# Mutating an antibody Fv against GpW

The target was GpW, a small protein from Gammaproteobacteria. The site was a mostly helical surface on which charged side chains bordered a nonpolar patch.

Target sequence: MAYTLEQYEALKAAIAEGALSVRFADRQVTYRSIDEMIRILRLMESDLGLNANSNGGRRFASFSKGF

Starting Fv: VH: QVQLQESGPGLVKPSETLSLTCTVSGGSSFRRGDVLTWIRQSPGKGLEWIGHISVKGSTKYNPSLKSRLTISIDTSKTQFSLKLSSVTAADTAIYYCVRGHYTFYTEIWGQGTMVTVSS VL: DIQMTQSPSSLSASVGDRVTITCQASQDVYFFLNWYQQKPGKAPKLLIYDADRLQTGVPSRFSGSGSGTDFTFTISSLQPEDIATYFCQHYLYRPWAFGGGTKVEIK

Co-folded model of the target and the binder:
């Protein structure tokens, strides 16, 4: 499963604004709740290597994590 | 080096409109994902989020100010502005403009400008 | 509206001391919480974003922890240049809101 930084930024912005719908590139996704969106955001963070306290705190998904 | 500078009258009479412009210099034009924010600070209320605008012109306002507030953007001049109508002494504050993103990987503040509302 | 309650309002400590500041949100803000430093006459500067992530260029003696409603900001070894007022700030929903601040001074 691969996520992009652009998708992460879009989801995070939507959560912060309290919106349940997010436009990803050429599709729109509507979530059931903010809690669901937070769960998805956490998965994106893990996949992209953006977790707090992770070594390096790297953001280059295609290089540093083997995405 | 990107810098932000607030400009506008430092003294505004009660009931009039406070008008400020934030000019962004030393960097590239606005980009998709930029969050362009106004924040003010007063001794009695501390830091207060006024509102923000996206590059596409979508605005979000503090509900306490919304009826008097307009934030706008001029992407060609790399500027965004604040208008707050019907001001009172309660609007006396240091006003900051901020360029950032919801990721918070970068965030740049202006130095702030003091606005006093007085007869 | 979500209120941010910050403690203490002020503190004095010696150089080298561990300093802890707390912030409580009136509703769940998950990790959507930032910490700012403001020195006299200057704009606030972002130190910690998303509860526990250190902003680029910020010394590692600064850290944050917590999620939900209870958050902690720590300076592991206070330095003279850390004299400032510190603010928490949430950005979940509207309005975004700041805590009342904690003024940190050297004894």
């Amino acid at each position: 499963m691969a996520y992009t930084l652009e998708q992460y930024e879009a989801l995070k912005a939507a959560i912060a604004e309290g919106a349940l719908s997010v436009r990803f590139a050429d599709r729109q996704v509507t979530y059931r709740s903010i809690d669901e969106m937070i769960r998805i955001l956490r998965l994106m963070e893990s996949d992209l290597g953006l977790n707090a306290n992770s070594n390096g705190g790297r953001r280059f998904a295609s290089f540093s994590k083997g995405f | 080096q990107v810098q932000l500078q607030e400009s506008g009258p430092g003294l505004v009479k009660p009931s009039e409109t406070l008008s400020l412009t934030c000019t962004v210099s030393g960097g590239s034009s606005f980009r998709r994902g930029d969050v362009l924010t106004w924040i003010r600070q007063s001794p009695g209320k501390g830091l207060e989020w006024i509102g923000h605008i996206s590059v596409k012109g979508s605005t979000k306002y503090n509900p306490s100010l919304k009826s008097r507030l307009t934030i706008s953007i001029d992407t060609s001049k790399t500027q965004f502005s604040l208008k707050l109508s019907s001001v009172t002494a309660a609007d006396t504050a240091i006003y900051y403009c901020v360029r950032g993103h919801y990721t918070f990987y970068t965030e740049i503040w202006g130095q702030g400008t003091m606005v006093t509302v007085s007869s | 509206d979500i209120q941010m309650t910050q403690s203490p309002s002020s503190l004095s400590a010696s150089v080298g001391d561990r300093v802890t500041i707390t912030c409580q949100a009136s509703q769940d803000v998950y990790f959507f919480l930032n910490w700012y430093q403001q020195k006299p006459g200057k704009a606030p500067k972002l130190l910690i974003y998303d509860a526990d992530r250190l902003q680029t260029g910020v010394p590692s003696r600064f850290s944050g922890s917590g999620s939900g409603t209870d958050f902690t900001f720590t300076i592991s070894s206070l330095q003279p240049e850390d004299i400032a007022t510190y603010f928490c700030q949430h950005y979940l929903y509207r309005p975004w809101a700041f805590g009342g601040g904690t003024k940190v001074e050297i004894k």

All structures and binding effects were computed, and none was tested experimentally. H: and L: mark the binder's heavy and light chains, and residues without a prefix belong to the target. Numbering is sequential along each chain.

At the start, light-chain aromatics covered I15, A16, I34, I38 and L41, while the heavy chain reached E6, E9, A13 and E17. Each candidate was made from the running best and compared with it.

## L:Y91G

L:Y91, in CDR-L3, hydrogen-bonded to K12 and lay against A16. With glycine there, the binder was predicted to bind far less strongly. No reliable pose emerged. The starting design probably depended on this side chain to fill the space beside A16 and help hold K12.

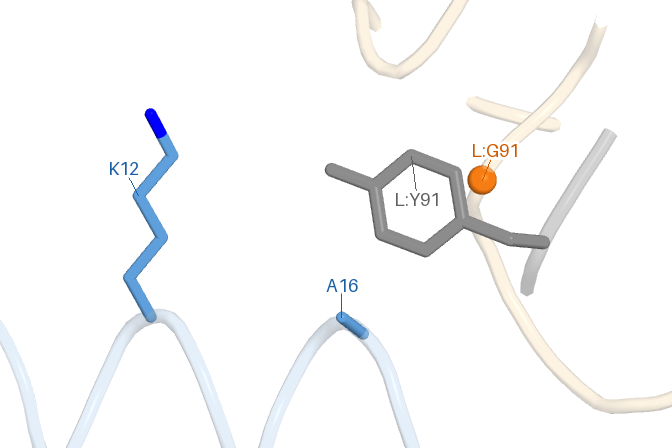
L:Y91G near K12 and A16, with the old side chain in gray, the new residue in orange and target residues in blue. The close-ups each come from a single predicted structure, whose polar contacts are dashed; the text counts only contacts that most of the models share.

## L:Y30G/D52N/Y91F/L92A

L:Y30 covered I34 and I38 and hydrogen-bonded to D35, L:Y91 engaged K12 and A16, and L:L92 touched I15. L:D52 had no lasting contact. Predicted affinity was flagged as sharply down, and the complex could not be modeled with confidence. Losing nonpolar surface and both tyrosine hydroxyls was a plausible cause, though no single mutation could be blamed.

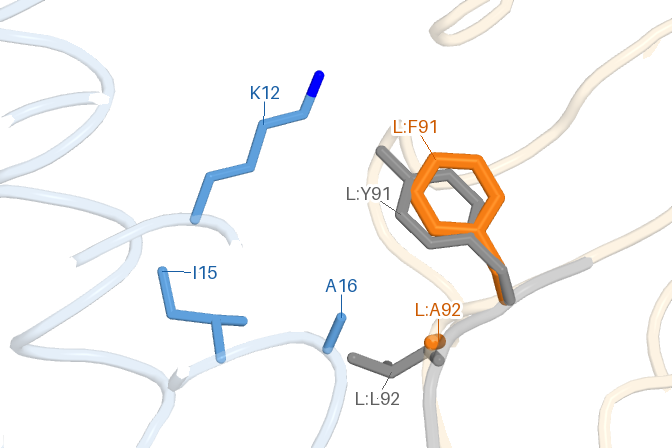
L:Y91F and L:L92A near K12, I15 and A16, overlaid on the earlier pose.

## H:K60R/T103E/Y105W and L:R53Y

H:K60 rested on E17, H:T103 rested on E9, and L:R53 formed a salt bridge with E45. H:Y105 made no consistent contact. The computed verdict was greatly reduced binding.

The binder took a different pose, with H:R60 hydrogen-bonded to the G18 backbone, L:Y53 against R59 and K65, and H:W105 still unengaged. H:E103 sat on E9, bringing like charges together. That pairing and the lost E45 bridge were both possible costs.

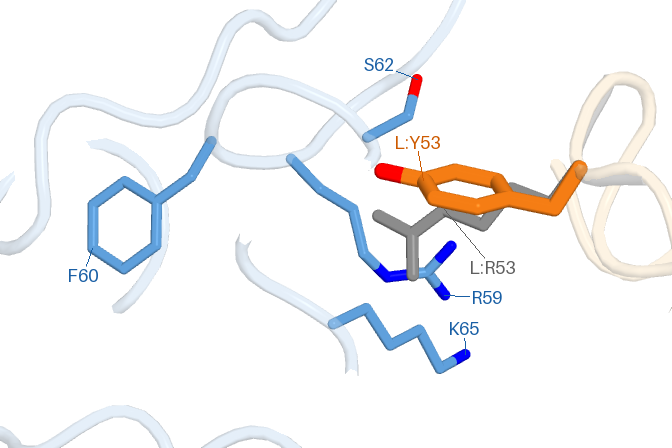
L:R53Y near R59, F60, S62 and K65, with the old binder overlaid on the new pose.

## L:R53F

This mutation replaced only the CDR-L2 arginine paired with E45. Following it, the binder was expected to bind much less tightly. Its placement became uncertain. Neither aromatic tried here could balance the glutamate's charge, suggesting that the position needed a cation.

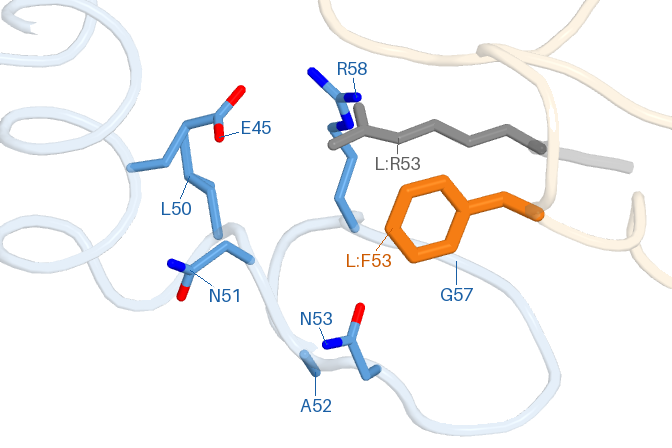
L:R53F with E45, R58 and nearby target residues.

## H:G33Y/Y102K/Y105G and L:L92F

H:Y102 lay across A13, A16 and E17, hydrogen-bonding to E17 and, through its backbone, to K12. L:L92 touched I15, while H:G33 and H:Y105 had no regular partner. Against the running best, this variant won on predicted affinity, and all four mutations were carried forward.

In a shifted pose, H:Y33 met E9, H:K102 touched A13, and L:F92 covered A16 and G18. H:G105 remained unengaged. H:T103 took up a backbone hydrogen bond to K12, L:L54 reached N55, and L:Y93 moved from G18 to E17. L:Y30 lost its bond to D35, L:Y91 no longer bonded to K12, and L:F32 left I38. The new rings may have covered the helix better, and lysine may have suited its acidic surroundings, but their contributions were not separated.

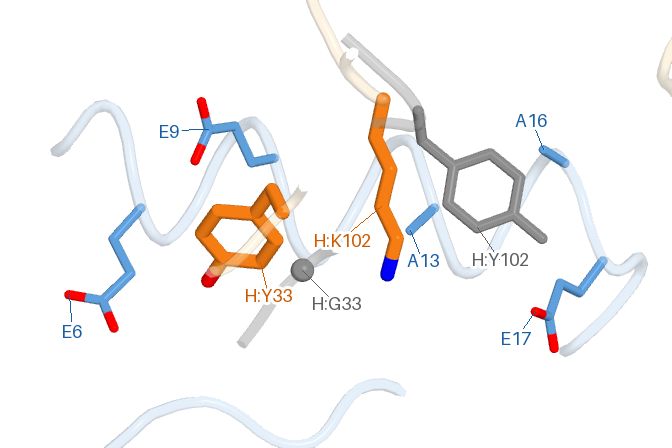
H:Y102K and H:G33Y with E6, E9, A13, A16 and E17.

## L:D50T/L54F/Y91T/Y93F

L:D50 formed a salt bridge with K12, L:L54 touched N55, and L:Y91 touched A16. L:Y93 lay on E17 and shared a backbone hydrogen bond with A16. For this candidate, modeled binding was far lower, with no dependable pose. Removing the charge opposite K12 was a likely contributor, although the other mutations could also have mattered.

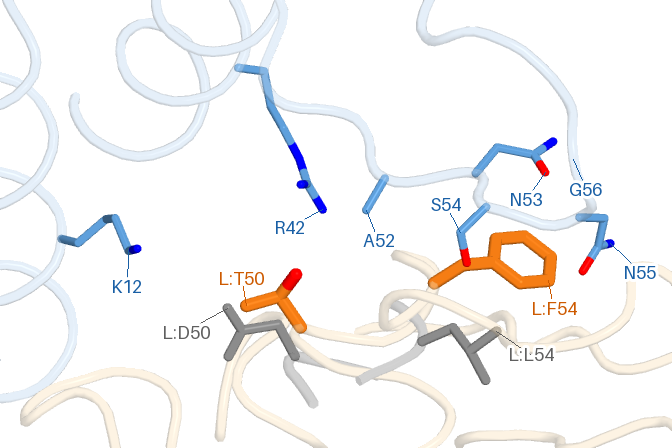
L:L54F and L:D50T near K12, R42 and N55.

## H:R32K/K102Y and L:Y91G/Y93G

H:R32 paired with E6, H:K102 touched A13, L:Y91 touched A16, and L:Y93 engaged A16 and E17. So mutated, the binder was predicted to bind about as strongly, and the running best was retained.

The pose shifted. H:K32 kept the E6 bridge, and H:Y102 again spanned A13, A16 and E17, hydrogen-bonding to E17. L:G91 only grazed A16, while L:G93 preserved the backbone bond, which needs no side chain. H:Y33 added A10 and A13, and H:F104 reached F60, whereas L:F32 left K12 and L:L54 left N55. Broader heavy-chain contact may have offset the missing rings. The cost of L:Y91G thus seemed to depend on its surroundings.

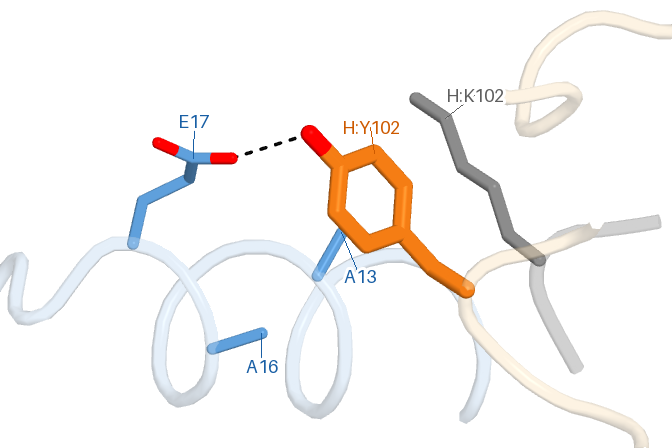
H:K102Y beside A13, A16 and E17.

## L:Y30K

L:Y30, in CDR-L1, rested on I34 and I38. The affinity prediction came back down. In a shifted pose, lysine formed a salt bridge with D35 and kept I38 but lost I34, and G18 passed from L:F92 to L:Y93. An exposed ion pair, competing with water, probably could not repay the loss of a ring over both isoleucines.

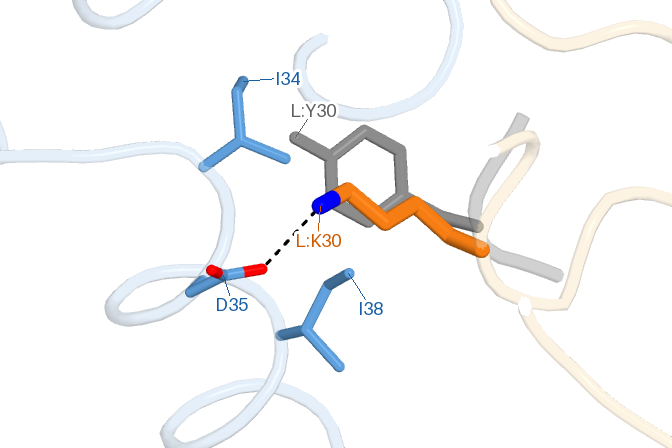
L:Y30K beside I34, D35 and I38.

## L:Y30R

Arginine next replaced the same tyrosine over I34 and I38. The modeled verdict was much weaker binding. L:R30 also bridged to D35 and held I38 without I34. G18 again switched from L:F92 to L:Y93, and L:R53 gained A52. The result supported a preference for covering the isoleucines, though the contacts did not explain why arginine fared worse than lysine.

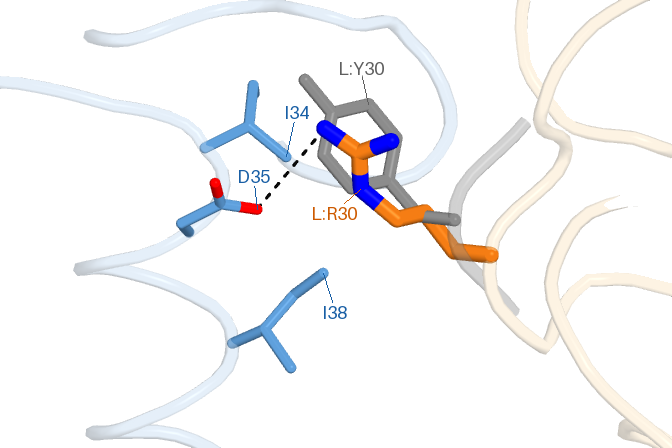
L:Y30R beside I34, D35 and I38.

## H:K60I and L:F31W/D50G/F92A

H:K60 only brushed E17. L:F31 nestled among K12, I38, L41 and R42, L:D50 paired with K12, and L:F92 covered A16 and G18. After these mutations, the binder was expected to bind far less tightly. No trustworthy pose was found. Crowding by tryptophan, the missing carboxylate and the lost ring at L:92 could each have contributed.

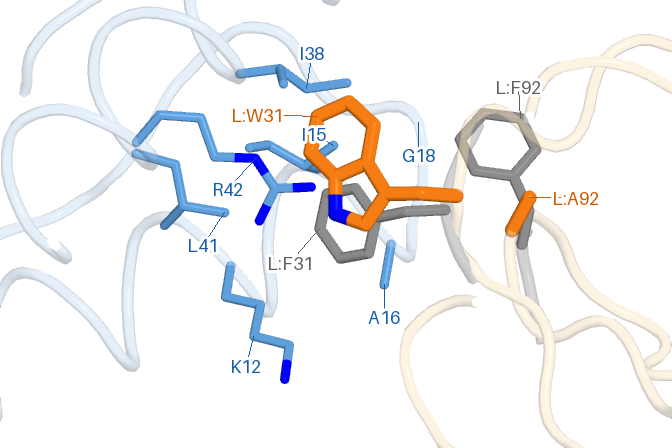
L:F31W and L:F92A near K12, A16, G18, I38, L41 and R42, overlaid on the earlier pose.

## L:F32Y

L:F32 sat against K12, I15 and A16. Compared with the running best, the tyrosine variant lost heavily on computed affinity.

L:Y32 kept those neighbors and added a hydrogen bond to the K12 backbone. The pose shifted, with L:F92 trading G18 for I15, L:Y93 reaching G18 and L:R94 touching E17. Burying a hydroxyl against a helix whose backbone was already hydrogen-bonded may have cost more than the new bond returned.

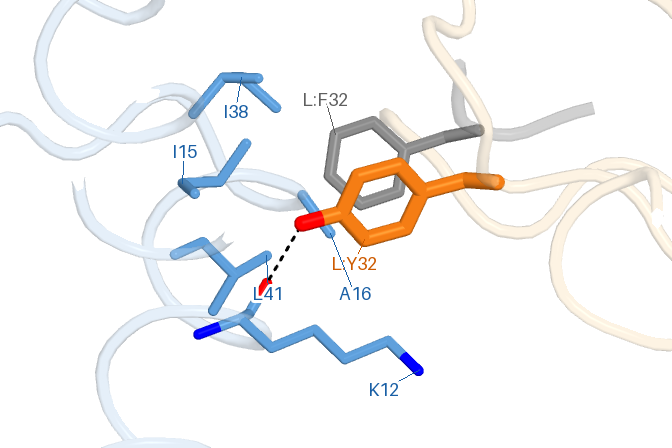
L:F32Y among K12, I15, A16, I38 and L41.

## L:Y30M

Methionine replaced the ring that covered I34 and I38. Predicted binding was far lower, and the binder could not be placed reliably. Since a flexible nonpolar chain also fared poorly, as lysine and arginine had, the patch seemed to favor a broad, rigid ring over hydrophobicity alone.

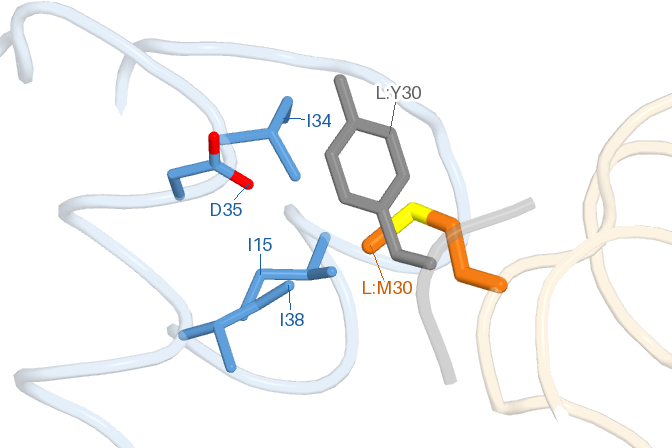
L:Y30M near I15, I34, D35 and I38.

## L:D50Q

L:D50, in CDR-L2, was the salt-bridge partner of K12. With glutamine in its place, the binder was modeled as binding much less strongly. The pose was unresolved. Glutamine is polar but longer and neutral, so the short carboxylate probably mattered, consistent with the candidates carrying threonine or glycine here.

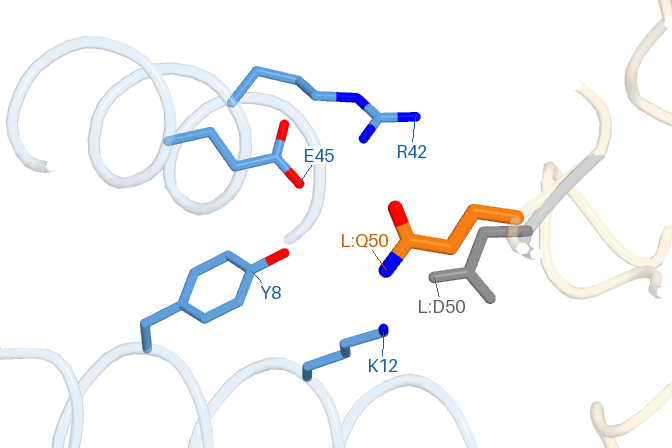
L:D50Q near Y8, K12, R42 and E45, overlaid on the earlier pose.

## H:R32K and L:L54A/Y91A/Y93W

H:R32 bridged to E6, L:L54 touched N55, L:Y91 touched A16, and L:Y93 engaged the A16 backbone and E17. Computed affinity was flagged as steeply down.

H:K32 and L:A54 had no persistent contacts, and L:A91 scarcely reached A16. L:W93 lay on G18, which L:F92 lost, and the backbone bond to A16 disappeared. L:R53 gained A52. The earlier tie had also carried H:R32K and a small residue at L:91, but had kept the E6 bridge and the backbone bond, so their loss was a plausible explanation.

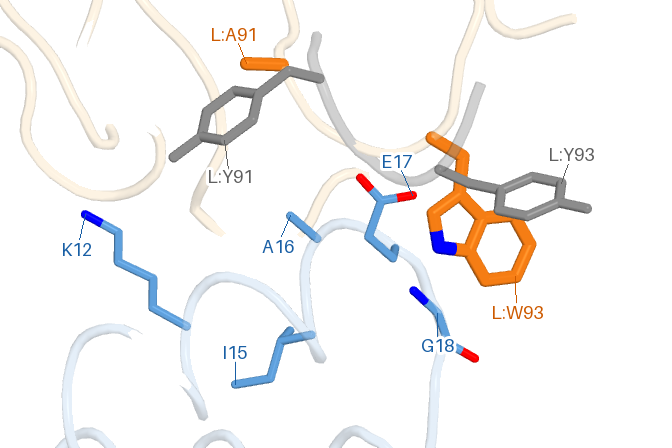
L:Y93W and L:Y91A near K12, A16, E17 and G18.

## H:F104G

H:F104, in CDR-H3, touched the target's leucine 5. The predicted verdict was essentially unchanged binding, and the mutation was not kept. Glycine made no sustained contact, the pose shifted, and L:L54 left N55. These peripheral contacts apparently contributed little.

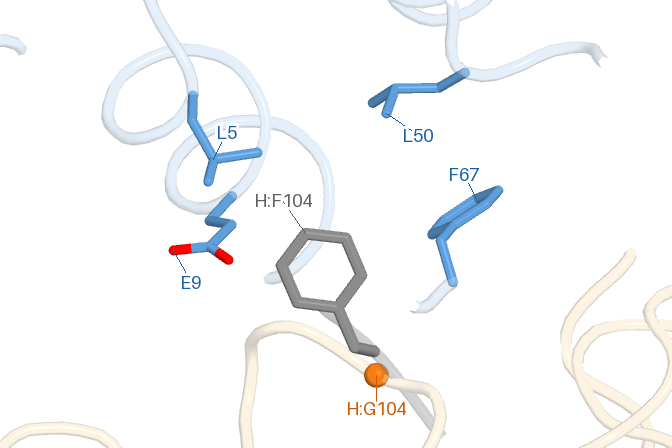
H:F104G near target residues L5, E9, L50 and F67.

## L:F92I

L:F92 covered A16 and G18. Following the change to isoleucine, the binder was expected to hold the target far less tightly.

L:I92 touched I15 and A16 in a shifted pose. L:Y30 regained its D35 bond and L:Y93 moved from E17 to G18, while L:F31 lost I38 and L:L54 lost N55. A flat ring probably fitted the shallow alanine and glycine surface better than a branched side chain.

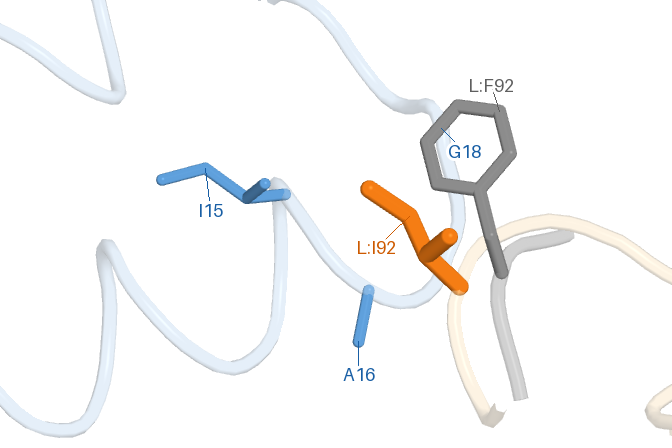
L:F92I beside I15, A16 and G18.

## H:Y33F and L:Y30F/F31Y/F92E

H:Y33 touched E9, L:Y30 covered I34 and I38, L:F31 met K12, I38, L41 and R42, and L:F92 covered A16 and G18. Against the running best, this variant lost by a wide margin on predicted affinity. No convincing pose resulted. A carboxylate on a nonpolar surface near E17 was one suspect, but the three hydroxyl changes could not be cleared.

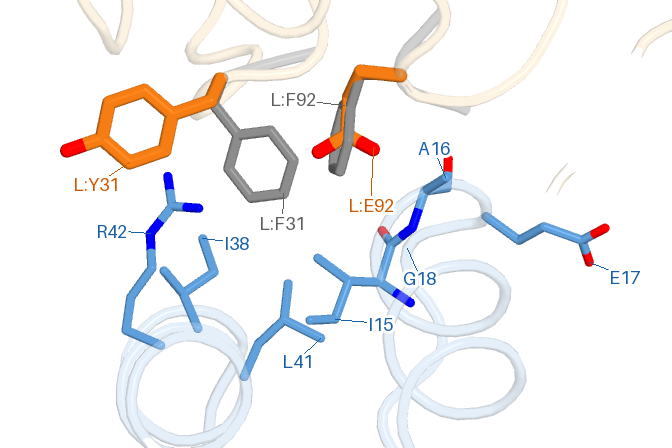
L:F31Y and L:F92E near A16, E17, G18, I38, L41 and R42, overlaid on the earlier pose.

## H:H101S

H:H101, in CDR-H3, rested against E9. For the serine variant, predicted binding was higher, and it became the running best.

Serine made no lasting contact itself. As the pose shifted, H:Y33 extended onto A10 and A13, H:K102 reached E17, and L:L54 left N55. The smaller residue may have let its neighbors settle closer to the helix.

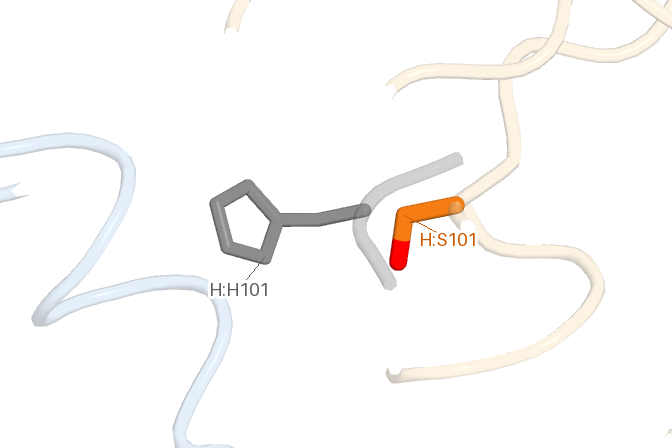
H:H101S, with the old binder overlaid on the new pose and no target residue close enough to draw.

## The final design

The best design carried H:G33Y/H101S/Y102K/Y105G and L:L92F. It was predicted to bind far better than the start, with a confidently modeled interface.

Final Fv: VH: QVQLQESGPGLVKPSETLSLTCTVSGGSSFRRYDVLTWIRQSPGKGLEWIGHISVKGSTKYNPSLKSRLTISIDTSKTQFSLKLSSVTAADTAIYYCVRGSKTFGTEIWGQGTMVTVSS VL: DIQMTQSPSSLSASVGDRVTITCQASQDVYFFLNWYQQKPGKAPKLLIYDADRLQTGVPSRFSGSGSGTDFTFTISSLQPEDIATYFCQHYFYRPWAFGGGTKVEIK

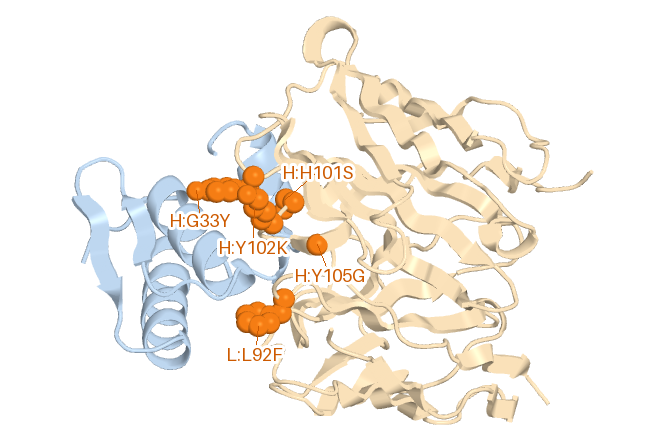
The final complex, with the target in pale blue, the binder in pale orange and side chains that differ from the start as orange spheres.

## What GpW wants from a binder

The predictions favored light-chain aromatics over the nonpolar patch: tyrosine at L:30 on I34 and I38, phenylalanine at L:32 on K12, I15 and A16, and phenylalanine at L:92 on A16 and G18. L:F31 filled the space among K12, I38, L41 and R42, though it was never varied alone.

Around that core, they favored aspartate at L:50 for K12 and arginine at L:53 for E45, despite the nearby positive charges of R42 and R58. In the final model, H:R32 paired with E6, and H:K102 and L:R94 paired with E17. Backbone hydrogen bonds joined H:T103 to K12 and L:Y93 to A16. A small serine was preferred to histidine at H:101, with H:Y33 lying across E9, A10 and A13, while the ring at H:104 appeared dispensable.

The predictions argued against neutralizing L:50 or L:53, replacing the rings at L:30 or L:92 with flexible or branched chains, and adding a hydroxyl at L:32. Shrinking L:Y91 was risky and was tolerated only in one combination. A new salt bridge or hydrogen bond did not raise predicted affinity when it came at the expense of the nonpolar fit.